Engineer: The target is the YfcL protein from Ferrimonas, and the site is a mostly helical surface.

Its sequence is: MLERWDEICHQWVAEHLENGSDDEVFASGYLQGHFAVVLAGLEQQAEVSLTDLESRMEAHLEQARSELAPGDMALVQGAWAELAQRLS

The starting 67-residue minibinder is: GKEPFAMLLGLRKRSERLLAKERAQMEEGADTEISEAALLVSLKNTNEAIAAARIEVARREREGLPQ

Predicted starting complex, target first:
Amino acid sequence: MLERWDEICHQWVAEHLENGSDDEVFASGYLQGHFAVVLAGLEQQAEVSLTDLESRMEAHLEQARSELAPGDMALVQGAWAELAQRLS
Amino acid sequence: GKEPFAMLLGLRKRSERLLAKERAQMEEGADTEISEAALLVSLKNTNEAIAAARIEVARREREGLPQ
């Protein structure tokens, strides 16, 4: 399951590299970093659900809000919505 | 769109600026440990993609293929 989610994320980032704007490449690449940290943390759990992944990602993005310019934060939130749709 | 190599260089530059900003905030006592870890992973993935792209360009040049 974690391997499948990781593959989906990698392919999604690759699509933006081929066909995305500079902002889309940034937002997807930035989000991929947080996604990878979340997956690493979930490896420590015996059982993992998509709800667990989504909850941790949302906590990561809330912390990122204080560190990103508002425009960049909006791009990253949009990127998460796209990736989350592909995971479900 | 733009060449994937140029896009990766842009991504790296932007990510490095964010990492520097976060490290400055950490020196001021801010808790940015999660964001730093995520940016380091993003940079690692970006650098690996850049390295792969450079290897592919060099291969195509040796074989006379389009870039």
């Amino acid at each position: 399951m974690l391997e499948r989610w990781d593959e989906i994320c990698h392919q999604w980032v690759a699509e933006h590299l081929e066909n995305g704007s500079d902002d889309e490449v940034f937002a997807s690449g930035y989000l991929q970093g947080h996604f990878a940290v979340v997956l690493a943390g979930l490896e420590q759990q015996a059982e993992v659900s998509l709800t667990d992944l989504e909850s941790r990602m949302e906590a990561h993005l809330e912390q990122a809000r204080s560190e990103l310019a508002p425009g960049d934060m909006a791009l990253v939130q949009g990127a998460w919505a796209e990736l989350a749709q592909r995971l479900s | 769109g733009k060449e994937p190599f140029a896009m990766l260089l842009g991504l790296r530059k932007r990510s490095e600026r964010l990492l520097a900003k976060e490290r400055a905030q950490m020196e001021e006592g801010a808790d940015t440990e999660i964001s730093e870890a995520a940016l380091l992973v993003s940079l690692k993935n970006t650098n690996e993609a850049i390295a792969a792209a450079r290897i592919e360009v060099a291969r195509r040049e040796r074989e006379g293929l389009p870039q």

Analyst: The target's site includes aromatic F26 and Y30, small G29 and G33, and acidic D22, D23, E67 and D72. The binder faces it with two helices. All structures and binding changes here are computed predictions, not lab measurements. Each variant is compared with the baseline, the best design so far.

Engineer: Does I34→E outperform the starting design?

Analyst: No, it is predicted to underperform. In helix 2, I34 rests against the target's H60 and Q63, while the glutamate variant has no reliable placement. Losing that nonpolar contact may matter in this background.

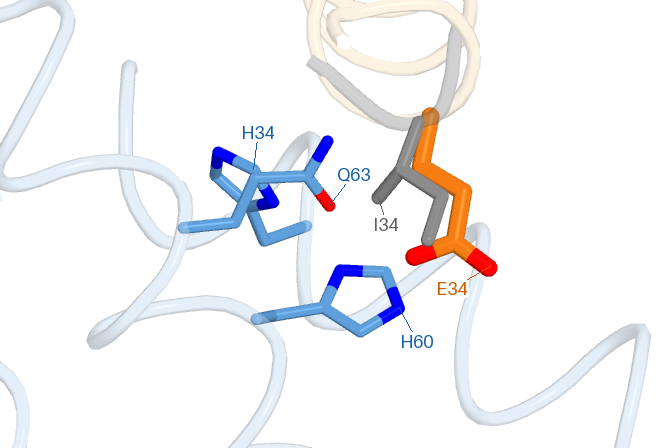
I34→E overlaid on the earlier pose, with the old side chain gray, the new one orange, and target H34, H60 and Q63 blue. These views use one predicted model apiece and draw its polar contacts as dashes; some don't hold up in repeat predictions, and the text doesn't count them.

Engineer: Does R14→E give the target a stronger partner?

Analyst: No, a weaker one is predicted. R14, in helix 1, forms salt bridges with the target's D23 and D72 and touches its F26. The variant's pose is uncertain, plausibly because glutamate puts a negative charge beside those acids.

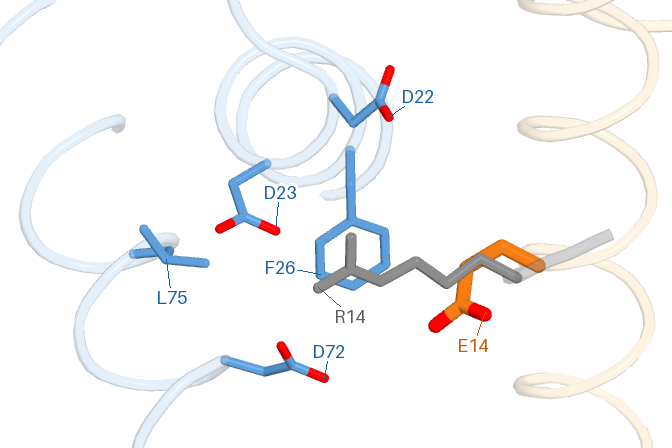
R14→E overlaid on the earlier pose, near target D23, F26 and D72.

Engineer: Does L18→N strengthen the binder's hold?

Analyst: No, modelled binding gets much weaker. L18 nestles against the target's F26, Y30 and L68, and with asparagine no dependable pose emerges. A polar amide probably covers this hydrophobic patch poorly.

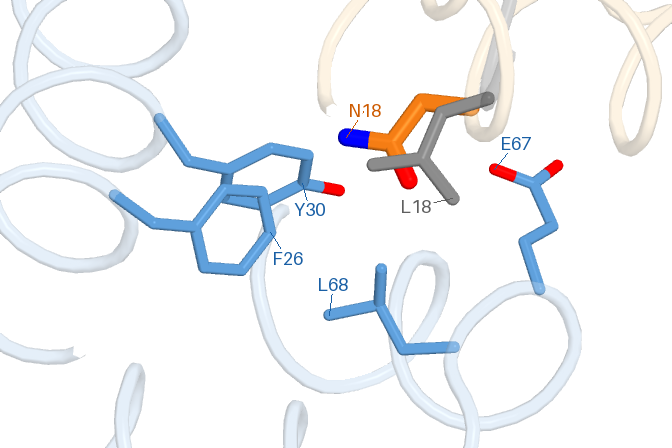
L18→N overlaid on the earlier pose, near target F26, Y30 and L68.

Engineer: After S15→F, how well does it bind?

Analyst: Far better, by prediction. In helix 1, serine has no steady partner, whereas phenylalanine lies against the target's F26, G29 and Y30. Glycine lacks a side chain, so the ring likely fills open space between the aromatics. Binder N45 also gains a hydrogen bond to target Q32, while K2, M7 and L8 on the binder give up some packing. This becomes the baseline.

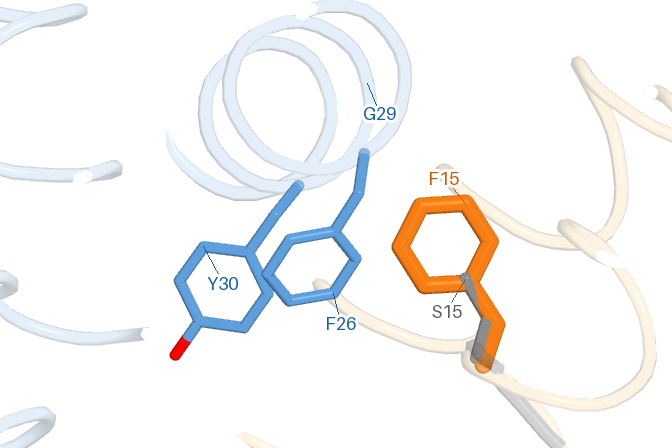
S15→F beside target F26, G29 and Y30.

Engineer: Were the binder to carry K21→N, how would it fare?

Analyst: It is expected to fare far worse. K21, in helix 1, hydrogen-bonds to the backbone of target E67. The shorter asparagine makes no lasting contact and the binder sits differently, though the lost bond need not be the cause.

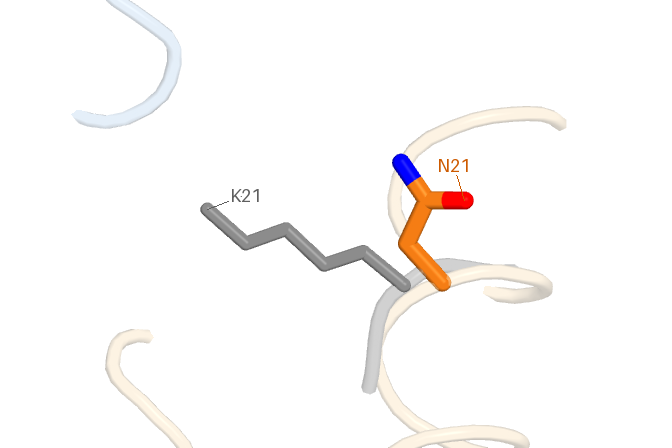
K21→N, with the old binder overlaid on the new pose and no target residue close enough to draw.

Engineer: Does L11→F + F15→Y leave affinity intact?

Analyst: No, predicted affinity drops sharply. Binder F11 keeps leucine's contacts with target V25 and F26 and adds D22. Binder Y15 keeps the ring's contacts and adds hydrogen bonds to the backbone of target F26 and Y30. These contacts don't explain the drop. Crowding or a buried hydroxyl might, but neither mutation can be singled out.

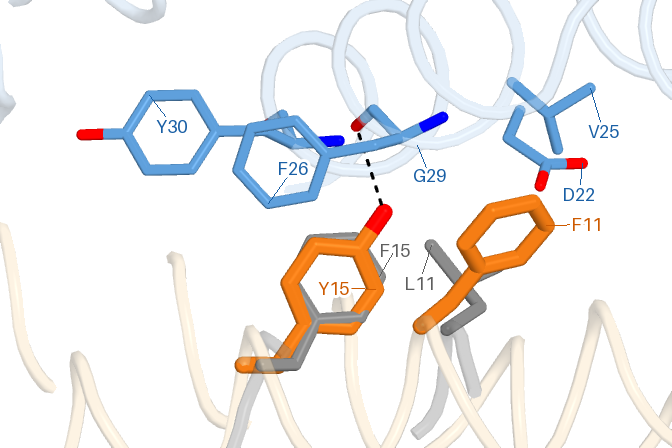
L11→F + F15→Y beside target D22, V25, F26, G29 and Y30.

Engineer: Is it fair to say A38→G outperforms the baseline?

Analyst: No, it underperforms in the predictions. A38, in helix 2, touches target H34. With glycine the pose changes, and the residue only grazes the target's F26, L68 and D72. Removing the methyl may cost both fit and helix stability.

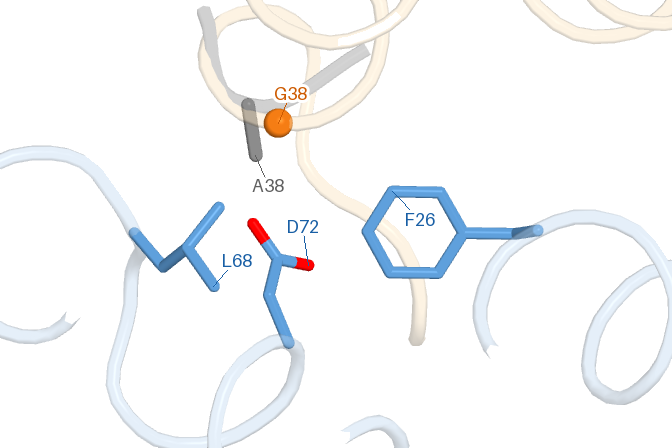
A38→G near target F26, L68 and D72, with the old binder overlaid on the new pose.

Engineer: Would A38→L make a stronger partner?

Analyst: No, a far weaker one is expected. Where alanine meets target H34, leucine leaves the binder without a trustworthy pose, suggesting there is too little room.

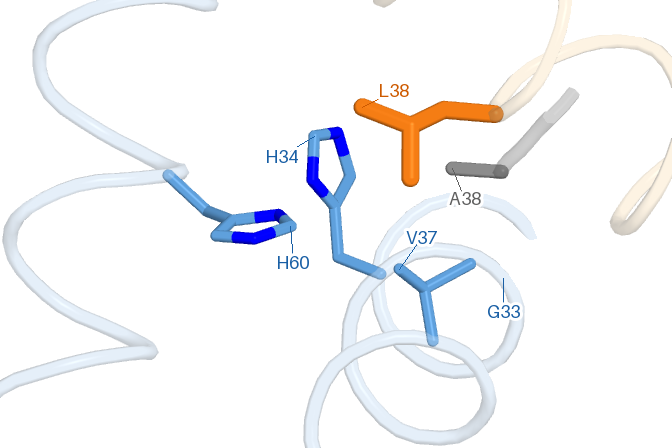
A38→L with target G33, H34, V37 and H60.

Engineer: Does E22→V + I34→E strengthen the hold?

Analyst: Yes, computed binding strengthens. In helix 1, valine keeps E22's contact with target E67 without putting two negative charges together. Binder E34 touches target H60, as isoleucine does. Binder K21 now also leans on target E67, and binder Q25 hydrogen-bonds to the backbone of target S66. Relieved repulsion is a plausible reason, since I34→E alone does worse, but that result comes from a different baseline. Both mutations carry forward.

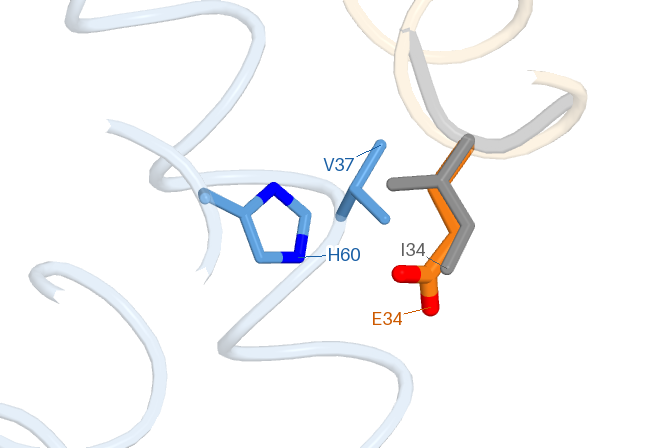
I34→E beside target V37 and H60.

Engineer: How well does it bind after P4→H?

Analyst: Better than before, the predictions say. Proline has no steady contact and histidine only brushes target L17, which explains little. Replacing proline may help the start of helix 1. This is the new baseline.

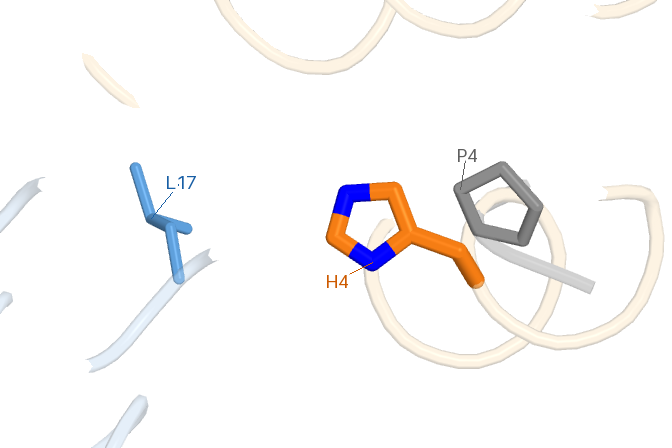
P4→H near target L17.

Engineer: How would M7→Q fare?

Analyst: It is predicted to be on par. Glutamine keeps methionine's contact with target V25 and adds hydrogen bonds to the target's D22 and the backbone of its G20. These may only repay the cost of taking polar groups out of water. M7 stays.

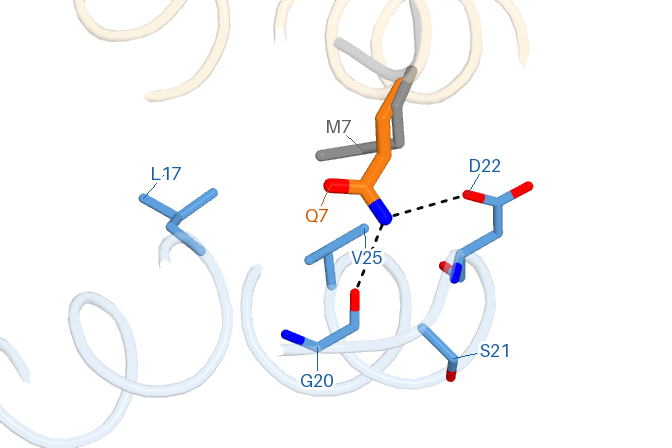
M7→Q beside target G20, D22 and V25.

Engineer: Is affinity intact with K21→S?

Analyst: Yes, modelled affinity is about the same. Serine loses both the hydrogen bond and the packing with target E67, so these look dispensable in this baseline. Asparagine's earlier penalty may reflect that particular side chain or its background. The baseline keeps K21.

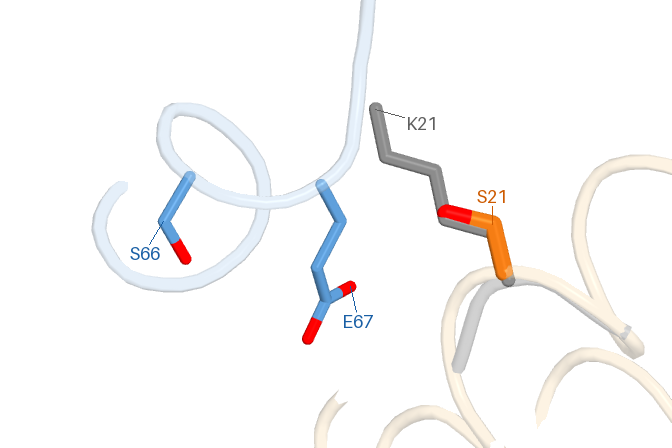
K21→S near target S66 and E67.

Engineer: Does A38→Y outperform the baseline?

Analyst: No, it is computed to underperform. Tyrosine keeps alanine's contacts with target G33 and H34, reaches target Y30 and E67, and hydrogen-bonds to the latter. However, binder E34 loses its packing against target H60, and binder S35 its bond to target E67. The ring may displace helix 2.

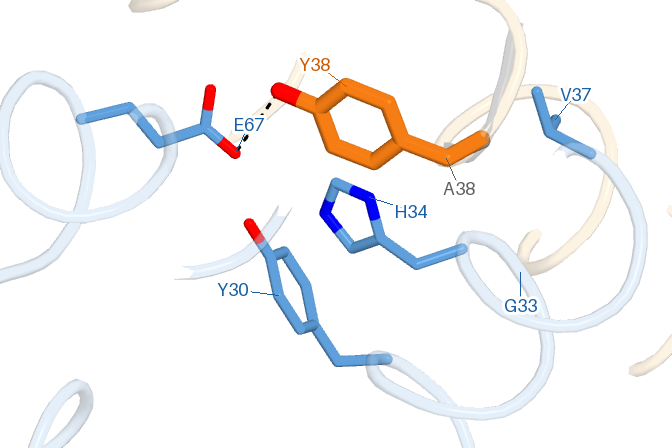
A38→Y among target Y30, G33, H34 and E67.

Engineer: Does the target get a stronger partner with G10→R?

Analyst: No, an equivalent one is predicted. Glycine has no steady contact, while arginine reaches from helix 1 to form a salt bridge with target D22. Water may screen that pair enough to leave little benefit. G10 stays.

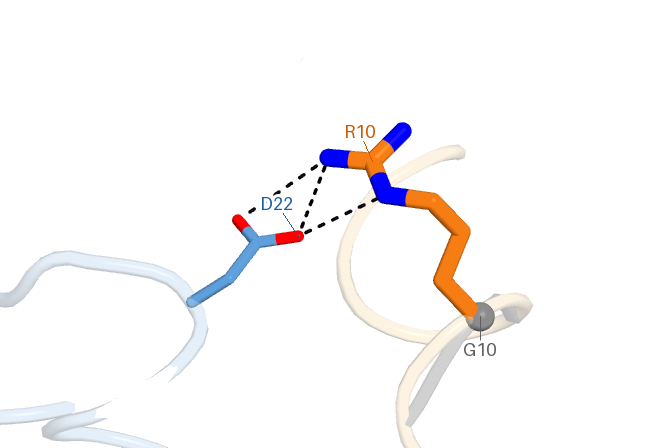
G10→R beside target D22.

Engineer: Does M26→R tighten the binder's grip?

Analyst: No, predicted binding stays roughly where it is. Neither side chain at this helix 1 position steadily engages the target, and the binder keeps methionine.

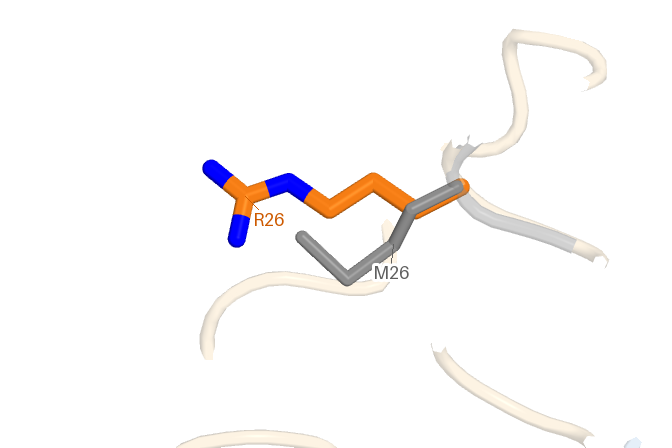
M26→R, with no target residue close enough to draw.

Engineer: After M7→Y, how well does it bind?

Analyst: Less well, as modelled. Tyrosine touches target D22 as well as V25, but binder L11 loses its own contact with V25. The bulky ring may disturb its neighbour's fit.

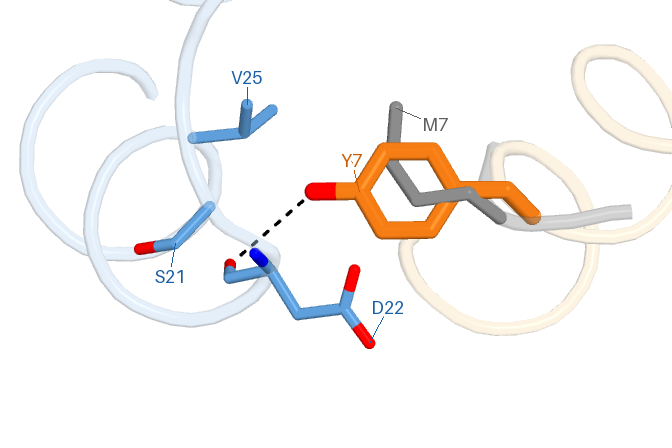
M7→Y beside target S21, D22 and V25.

Engineer: Were the current baseline to carry A38→L, how would it fare?

Analyst: Far worse, by prediction. Leucine meets the target's H34, V37 and H60 but gives up alanine's contact with its G33, and binder E34 no longer rests against H60. As before, the side chain seems too large.

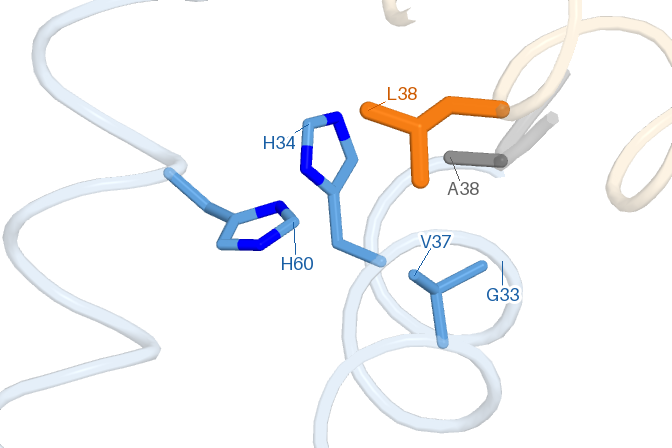
A38→L among target G33, H34, V37 and H60.

Engineer: Which design ranks best overall?

Analyst: The one carrying P4→H + S15→F + E22→V + I34→E. It is predicted to bind far better than the start, with a confidently modelled interface.

Its sequence is: GKEHFAMLLGLRKRFERLLAKVRAQMEEGADTEESEAALLVSLKNTNEAIAAARIEVARREREGLPQ

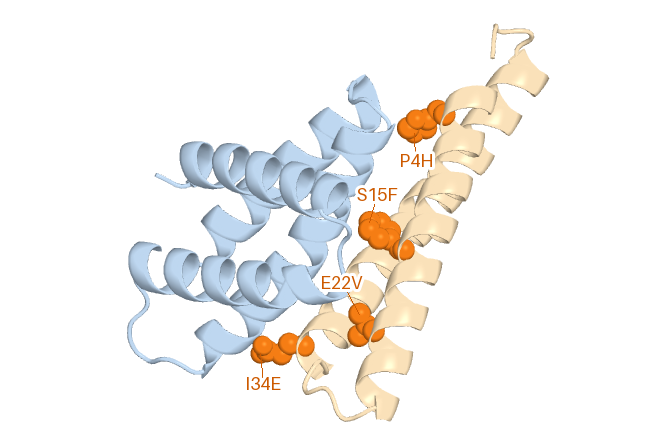
The final complex, with the target pale blue, the binder pale orange, and side chains that differ from the start as orange spheres.

Engineer: What does this target want from a binder?

Analyst: The predictions favor a hydrophobic stripe on helix 1, with L11, F15 and L18 covering the target's surface around F26 and Y30. Beside it, they favor positive R14 facing the target's D23 and D72. On helix 2, position 38 does best as alanine, against target G33 and H34. Binder V22 beside target E67 is favored together with binder E34, and histidine beats proline at position 4.

In the binder, they argue against an acid at 14, asparagine at 18 or 21, tyrosine at 7, L11→F + F15→Y, and either glycine or bulk at 38. Extra polar contacts from positions 7 and 10 bring no clear predicted gain, so fit appears to matter more than added contacts.